# Side-chain replacements in a minibinder against a bacterial HicB family protein

The target was a bacterial HicB family protein, with the sequence: MKEYKGYTATIEVADDVLHGEIIGIRDVVTFEADSIPELQRAFEDSVDDYLEFCASEGVKPGKSFSGQFIIRTTPDLHRRVHSAAATAGESVNAWVAQILERETVK

The starting minibinder had the sequence: QPPRSIKIEIGKDSVLLQFGNESLELKKDDDKRLYAKKGDIRIRYRRKDGFSFAIQSSGSPEILELFREASRELFRAMRKVVDQ

The two are predicted to dock like this:
């Protein structure tokens, strides 16, 4: 999807429709389109409607890809990650971030 | 204990959501929209080539994740009510 007003989306084909979800925000915003030519318009309309909805409700819209997100995991994995970062002489954040960067290289 | 699923009931002019001990009814407020607000949860569906809904909850990320997981089923239920 082409970025629009700082938002992007993922697309899934289900039941003969294209189902999209805006990603990188806490709020849940989804859209559907019946065809690929209509997909970008449906996405942009959903962004505009989301922003209008936030304004009408007096709430601040979420921003895509703030660089922050929460991972919920087991206490045991949390401990192992903490130990691995300490062994590497890095903060947990830095250690995890470099691994994520490595695993997500195009 | 956080709710584990959302039960969705489709009415003539509404969609009833049940999760844990909570319920929330999205009511048709014109021929293209469903809306509900309960506490800090706000949901709006708008028929406009698959337009979605937005949920804001400052107090429960688990509820937002629950809605995210059910988003396709919720979208279809809301679309069905609006298109009736």
């Amino acid at each position: 999807m082409k970025e629009y007003k700082g938002y992007t989306a993922t697309i899934e084909v289900a039941d003969d429709v294209l189902h999209g979800e805006i990603i990188g925000i806490r709020d849940v915003v989804t859209f559907e389109a019946d065809s690929i030519p209509e997909l970008q318009r449906a996405f942009e309309d959903s962004v505009d409607d989301y922003l209008e909805f936030c304004a009408s409700e007096g709430v601040k819209p979420g921003k895509s890809f703030s660089g922050q997100f929460i991972i919920r995991t087991t206490p045991d994995l949390h401990r192992r990650v903490h130990s691995a970062a300490a062994t590497a002489g890095e903060s947990v954040n830095a250690w995890v971030a470099q691994i994520l960067e490595r695993e997500t290289v195009k | 204990q956080p709710p584990r699923s959302i039960k969705i009931e489709i009415g003539k002019d509404s969609v009833l959501l049940q999760f844990g001990n909570e319920s929330l009814e999205l009511k048709k407020d014109d021929d293209k929209r469903l809306y509900a607000k309960k506490g800090d949860i706000r949901i709006r569906y708008r028929r406009k080539d698959g337009f979605s809904f937005a949920i804001q909850s400052s107090g429960s990320p688990e509820i937002l994740e629950l809605f995210r997981e059910a988003s396709r089923e919720l979208f279809r239920a809301m679309r069905k009510v609006v298109d009736q």

All structures and binding effects described here were computed, and none was measured.

Mutant 1. R72K left predicted affinity about the same as that of the starting design, the first reference. On the binder's first helix, lysine kept arginine's salt bridge to target Glu12 and its packing against Ala14 and His19, so the two cations appeared interchangeable.

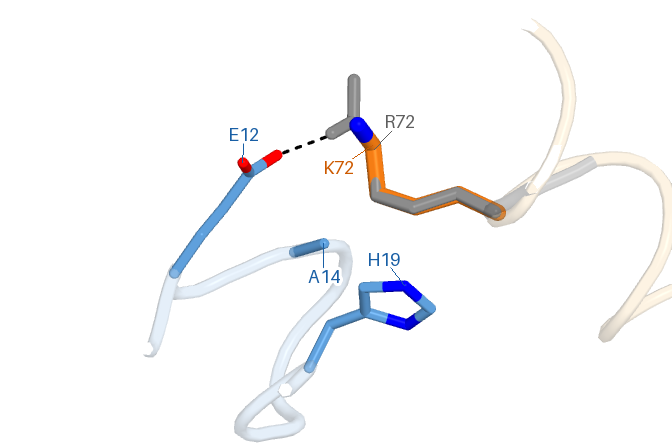
R72K beside target Glu12, Ala14 and His19, with the old side chain gray, the new one orange and target residues blue. Throughout, dashed lines are the polar contacts of just the one model drawn; the description keeps to bonds found in a majority of the models.

Mutant 2. Y35F+L64K+R68Q+F75Y scored below the reference. On the binder's fourth strand, Phe35 lacked the hydroxyl that had bonded to target Glu57. In the helix, Gln68 reduced a salt bridge with target Glu21 to a hydrogen bond, Tyr75 lost contact with target Phe31, and Arg79 no longer paired with target Glu32. New hydrogen bonds, including one from Lys64 to the target's Ile25 backbone, apparently did not compensate, though no single replacement could be blamed.

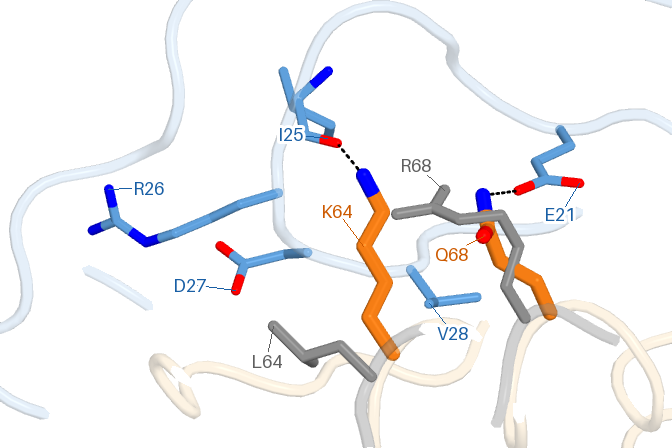
R68Q and L64K with target Glu21, Ile25, Arg26, Asp27 and Val28.

Mutant 3. F53L+F75Q was expected to enhance affinity and became the reference. On the binder's sixth strand, Phe53 had only grazed the target, whereas Leu53 made a backbone hydrogen bond with target Thr30. In the helix, Gln75 gave up packing on target Phe31, stayed against Glu32 and also bonded to Thr30. Better polar pairing along this target strand may have helped, but the pair's contributions were not separated here.

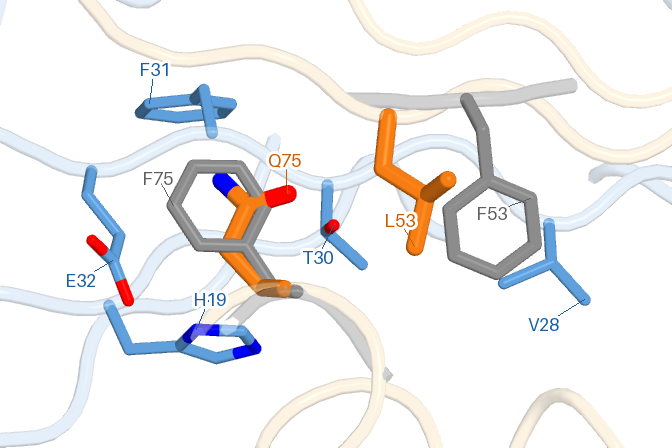
F75Q and F53L with target His19, Val28, Thr30, Phe31 and Glu32.

Mutant 4. R46G made little difference to predicted affinity, and the reference was kept. Glycine on the binder's fifth strand removed salt bridges to target Asp49 and Glu52. Exposed ion pairs often gain little over hydration, which might explain why these were dispensable.

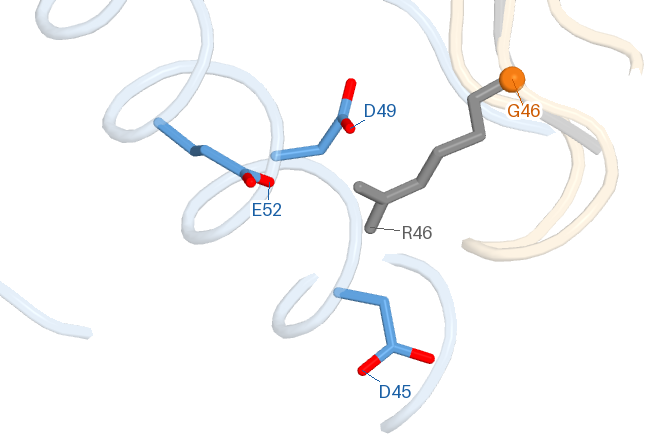
R46G with target Asp45, Asp49 and Glu52.

Mutant 5. R72N scored level with the reference and was not retained. The shorter, neutral side chain lost target Glu12 and Ala14 and touched only His19, suggesting that this helix position did not need its salt bridge.

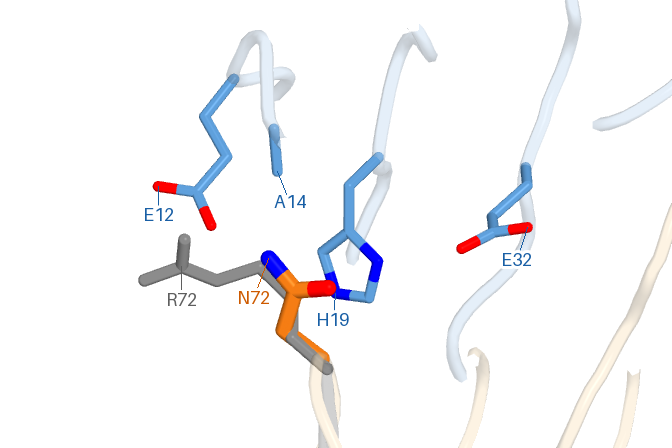
R72N with target Glu12, Ala14, His19 and Glu32.

Mutant 6. With L53F, predicted affinity fell, so leucine stayed. The restored ring kept the backbone bond to target Thr30 and added packing on target Tyr50 and Phe53. The contacts did not explain the loss, but this single reversal indicated that leucine had contributed to the gain in mutant 3.

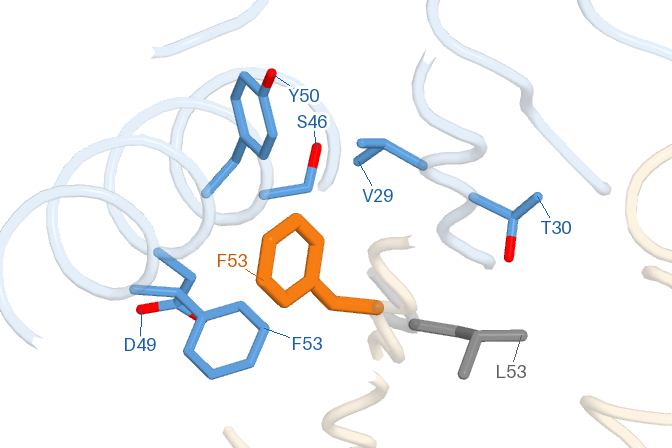
L53F with target Val29, Thr30, Ser46, Asp49, Tyr50 and Phe53.

Mutant 7. F51R raised predicted affinity and gave a new reference. Near the start of the binder's sixth strand, phenylalanine had offered only a backbone bond to target Glu32. Arginine kept it and added salt bridges to target Glu32 and Asp34. In this pose, a cation between two acids seemed to outweigh a few contacts lost elsewhere.

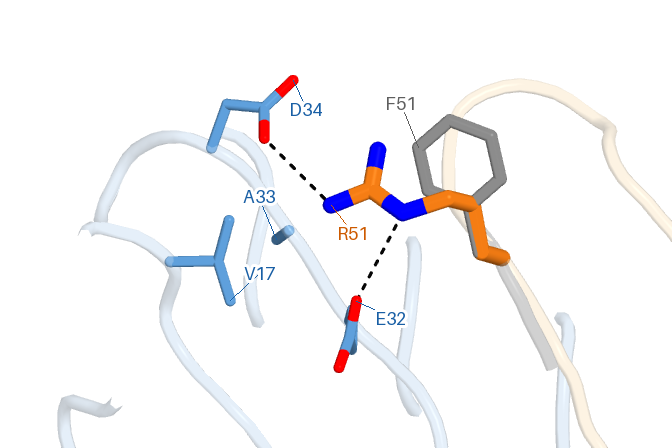
F51R with target Val17, Glu32, Ala33 and Asp34.

Mutant 8. D49K scored about the same as the reference, which stood. In the binder loop before the sixth strand, aspartate had lain near target Asp45, while lysine lay near target Arg41. Reversing the charge apparently traded one repulsion for another.

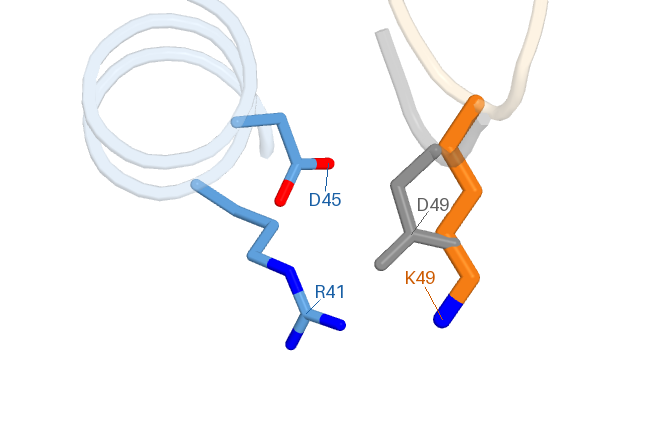
D49K with target Arg41 and Asp45.

Mutant 9. I43V had no appreciable effect on predicted affinity and was set aside. Both side chains at this fifth-strand position merely brushed target Phe53, so the missing carbon altered little at the interface.

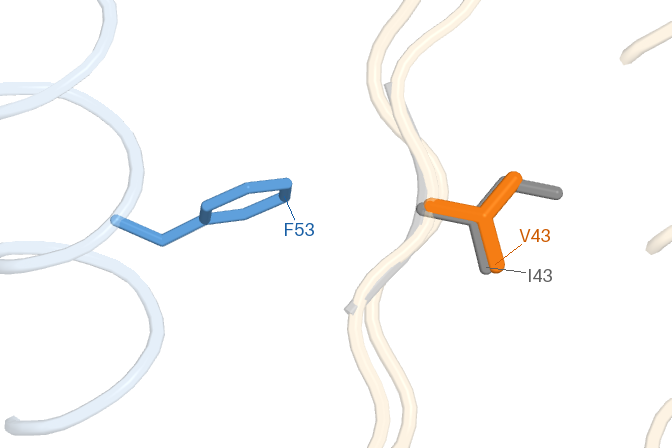
I43V with target Phe53.

Mutant 10. Q56M left predicted affinity essentially unchanged and was not adopted, although the binder shifted on the target. Sixth-strand Gln56 had rested on target Asp27 and Val59, whereas Met56 packed on Val28 and bonded to its backbone. Binder Arg51 reached target Glu38 but approached Arg41, and binder Tyr35 lost target Phe53 and Glu57. Gains and losses seemed to cancel.

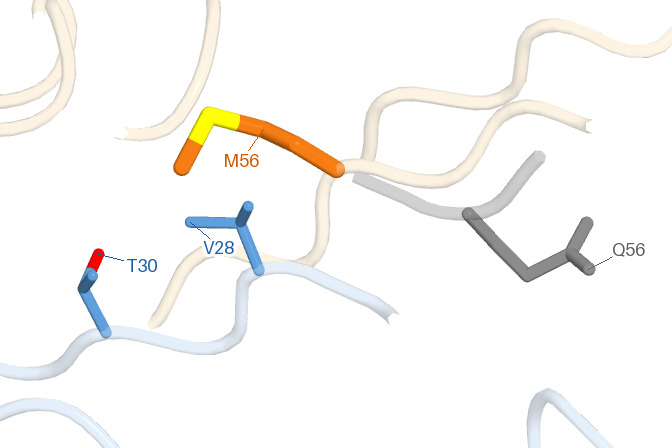
Q56M with target Val28 and Thr30, the old binder laid onto the new pose.

Mutant 11. L53T+A54L+Q56M+S57R scored above the reference and replaced it. The pose shifted, and the binder's sixth strand paired in a new register: the backbone bond to target Thr30 passed from position 53 to Leu54, Met56 paired with target Val28, and Gly50 with target Asp34. Thr53 now lay against target Ser46 and hydrogen-bonded to Asp49. Arg57, where serine had scarcely made contact, packed on target Val59 and formed a salt bridge with Asp27. Binder Arg47 and Arg51 gained salt bridges to target Asp34 and Glu38, respectively. Extended strand pairing flanked by complementary charges plausibly explained the gain, which Q56M alone had not produced.

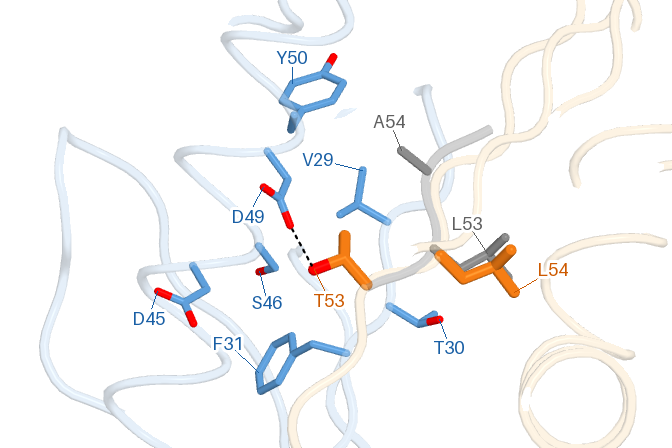
L53T and A54L with target Val29, Thr30, Phe31, Asp45, Ser46, Asp49 and Tyr50.

Mutant 12. L54A+G59I neither raised nor lowered predicted affinity appreciably, and the reference remained. Binder Ala54 still bonded to target Thr30, and Ile59, in the following loop, still bonded to target Arg26. Both bonds used the binder's backbone, which probably explained the tolerance of side-chain size.

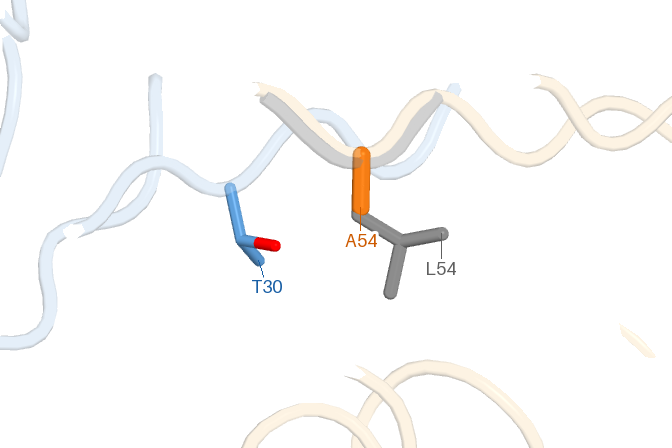
L54A with target Thr30.

Mutant 13. Q1N+R46A+I63L+S71A scored on a par with the reference and was not carried forward. Binder positions 1 and 63 had no lasting target contact before or after. Ala46 gave up the salt bridge to target Asp49, and Ala71 in the helix lost a hydrogen bond to target His19. Neither interaction appeared essential.

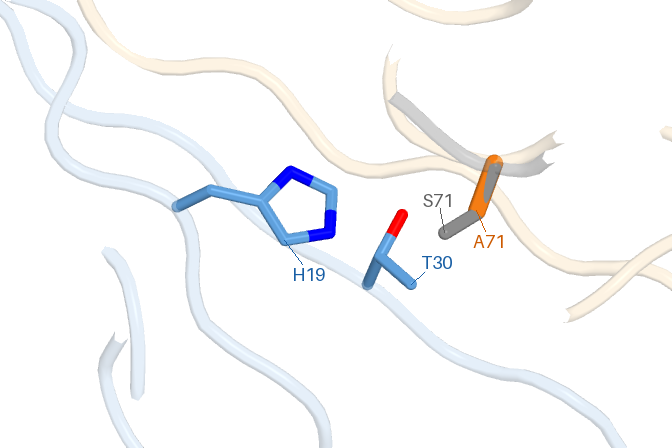
S71A with target His19 and Thr30.

Mutant 14. For R44W+R51K+R57N+R72L, predicted affinity held steady and the reference was unchanged. On the fifth strand, Trp44 exchanged polar bonds to target Asp49 and Glu52 for packing on Asp49, while staying against Phe53. Lys51 kept the salt bridge to target Glu38 but not that to Asp45. Asn57 held target Asp27 by a hydrogen bond, and Leu72 lost target Glu12 but packed on Ala14 and His19. Packing and neutral bonds may have offset the lost ion pairs.

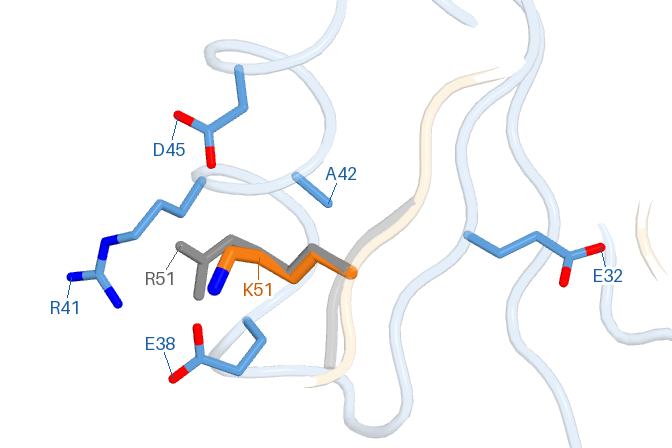
R51K with target Glu32, Glu38, Arg41, Ala42 and Asp45.

Mutant 15. R51F scored much like the reference, which kept its arginine. The ring lost salt bridges to target Glu38 and Asp45, but escaped repulsion from Arg41 and packed on Ala33, Arg41, Ala42 and Asp45. Binder Lys48 took over the pairing with target Asp45. The advantage of arginine in mutant 7 thus seemed specific to the earlier pose.

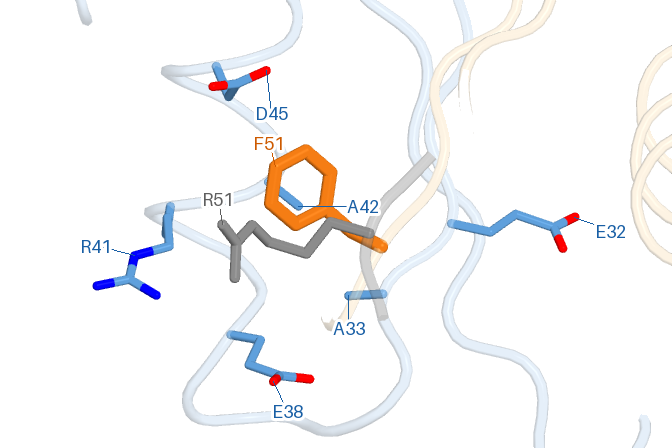
R51F with target Glu32, Ala33, Glu38, Arg41, Ala42 and Asp45.

Mutant 16. R42F+L54I+R57K+R72E was expected to reduce affinity and was discarded. Ile54 and Lys57 preserved the bonds to target Thr30 and Asp27. However, Phe42 on the fifth strand lost the salt bridge to target Glu57, Glu72 placed a negative charge beside target Glu12, and binder Gly50 lost its backbone bond to target Asp34. Since position 72 had tolerated lysine, asparagine and leucine, repulsion was a plausible cause, though it could not be separated from the other losses.

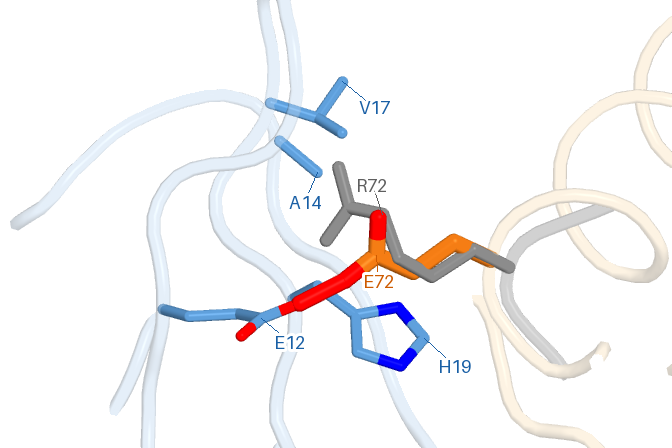
R72E with target Glu12, Ala14, Val17 and His19.

Mutant 17. R44L left predicted affinity about where it was, and the reference stood. Leucine lost the bonds to target Glu52 and the Asp49 backbone but still packed on target Phe53. As with tryptophan, nonpolar contact seemed sufficient at this fifth-strand position.

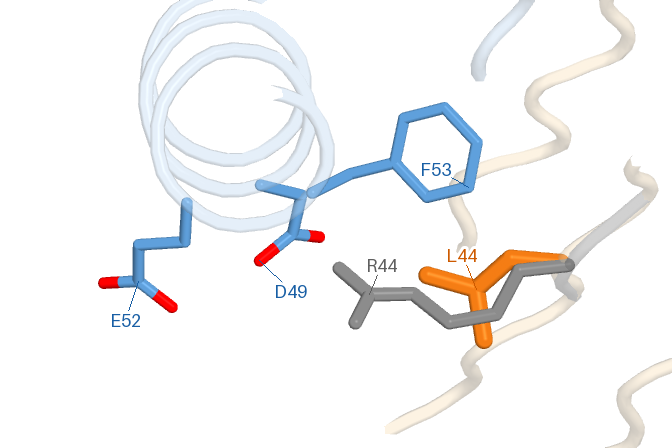
R44L with target Asp49, Glu52 and Phe53.

The best design was mutant 11, which scored far above the start and had a confidently predicted interface. It carried F51R+F53T+A54L+Q56M+S57R+F75Q, giving the sequence: QPPRSIKIEIGKDSVLLQFGNESLELKKDDDKRLYAKKGDIRIRYRRKDGRSTLIMRSGSPEILELFREASRELQRAMRKVVDQ

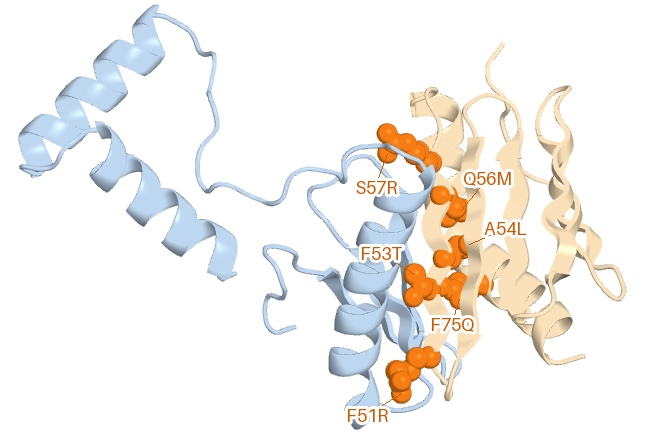
The final complex, with the target pale blue, the binder pale orange and side chains that differ from the start shown as orange spheres.

The predictions favored a binder strand paired with the target's edge, with backbone bonds from binder positions 50, 52, 54 and 56 to target Asp34, Glu32, Thr30 and Val28. Between these, binder Thr53 offered a small polar group to target Asp49, and Ile55, never varied, supplied hydrophobic packing on target Val29, Tyr50 and Phe53. On the binder's helix, the favored design had Gln75 bonding to target Thr30.

Around this core, the predictions favored cations or hydrogen-bond donors facing the target's acids: binder Tyr35 and Arg42 at Glu57, Arg68 at Glu21, and arginine or asparagine at position 57 beside Asp27. This evidence came from combined replacements. Binder positions 44, 46 and 72 could each give up their salt bridges, and position 51 accepted a cation or an aromatic ring in the final pose. The changes to avoid were phenylalanine at binder position 53, at least in the earlier pose, and, less certainly, an acid at position 72 or the loss of charge at positions 42 and 68.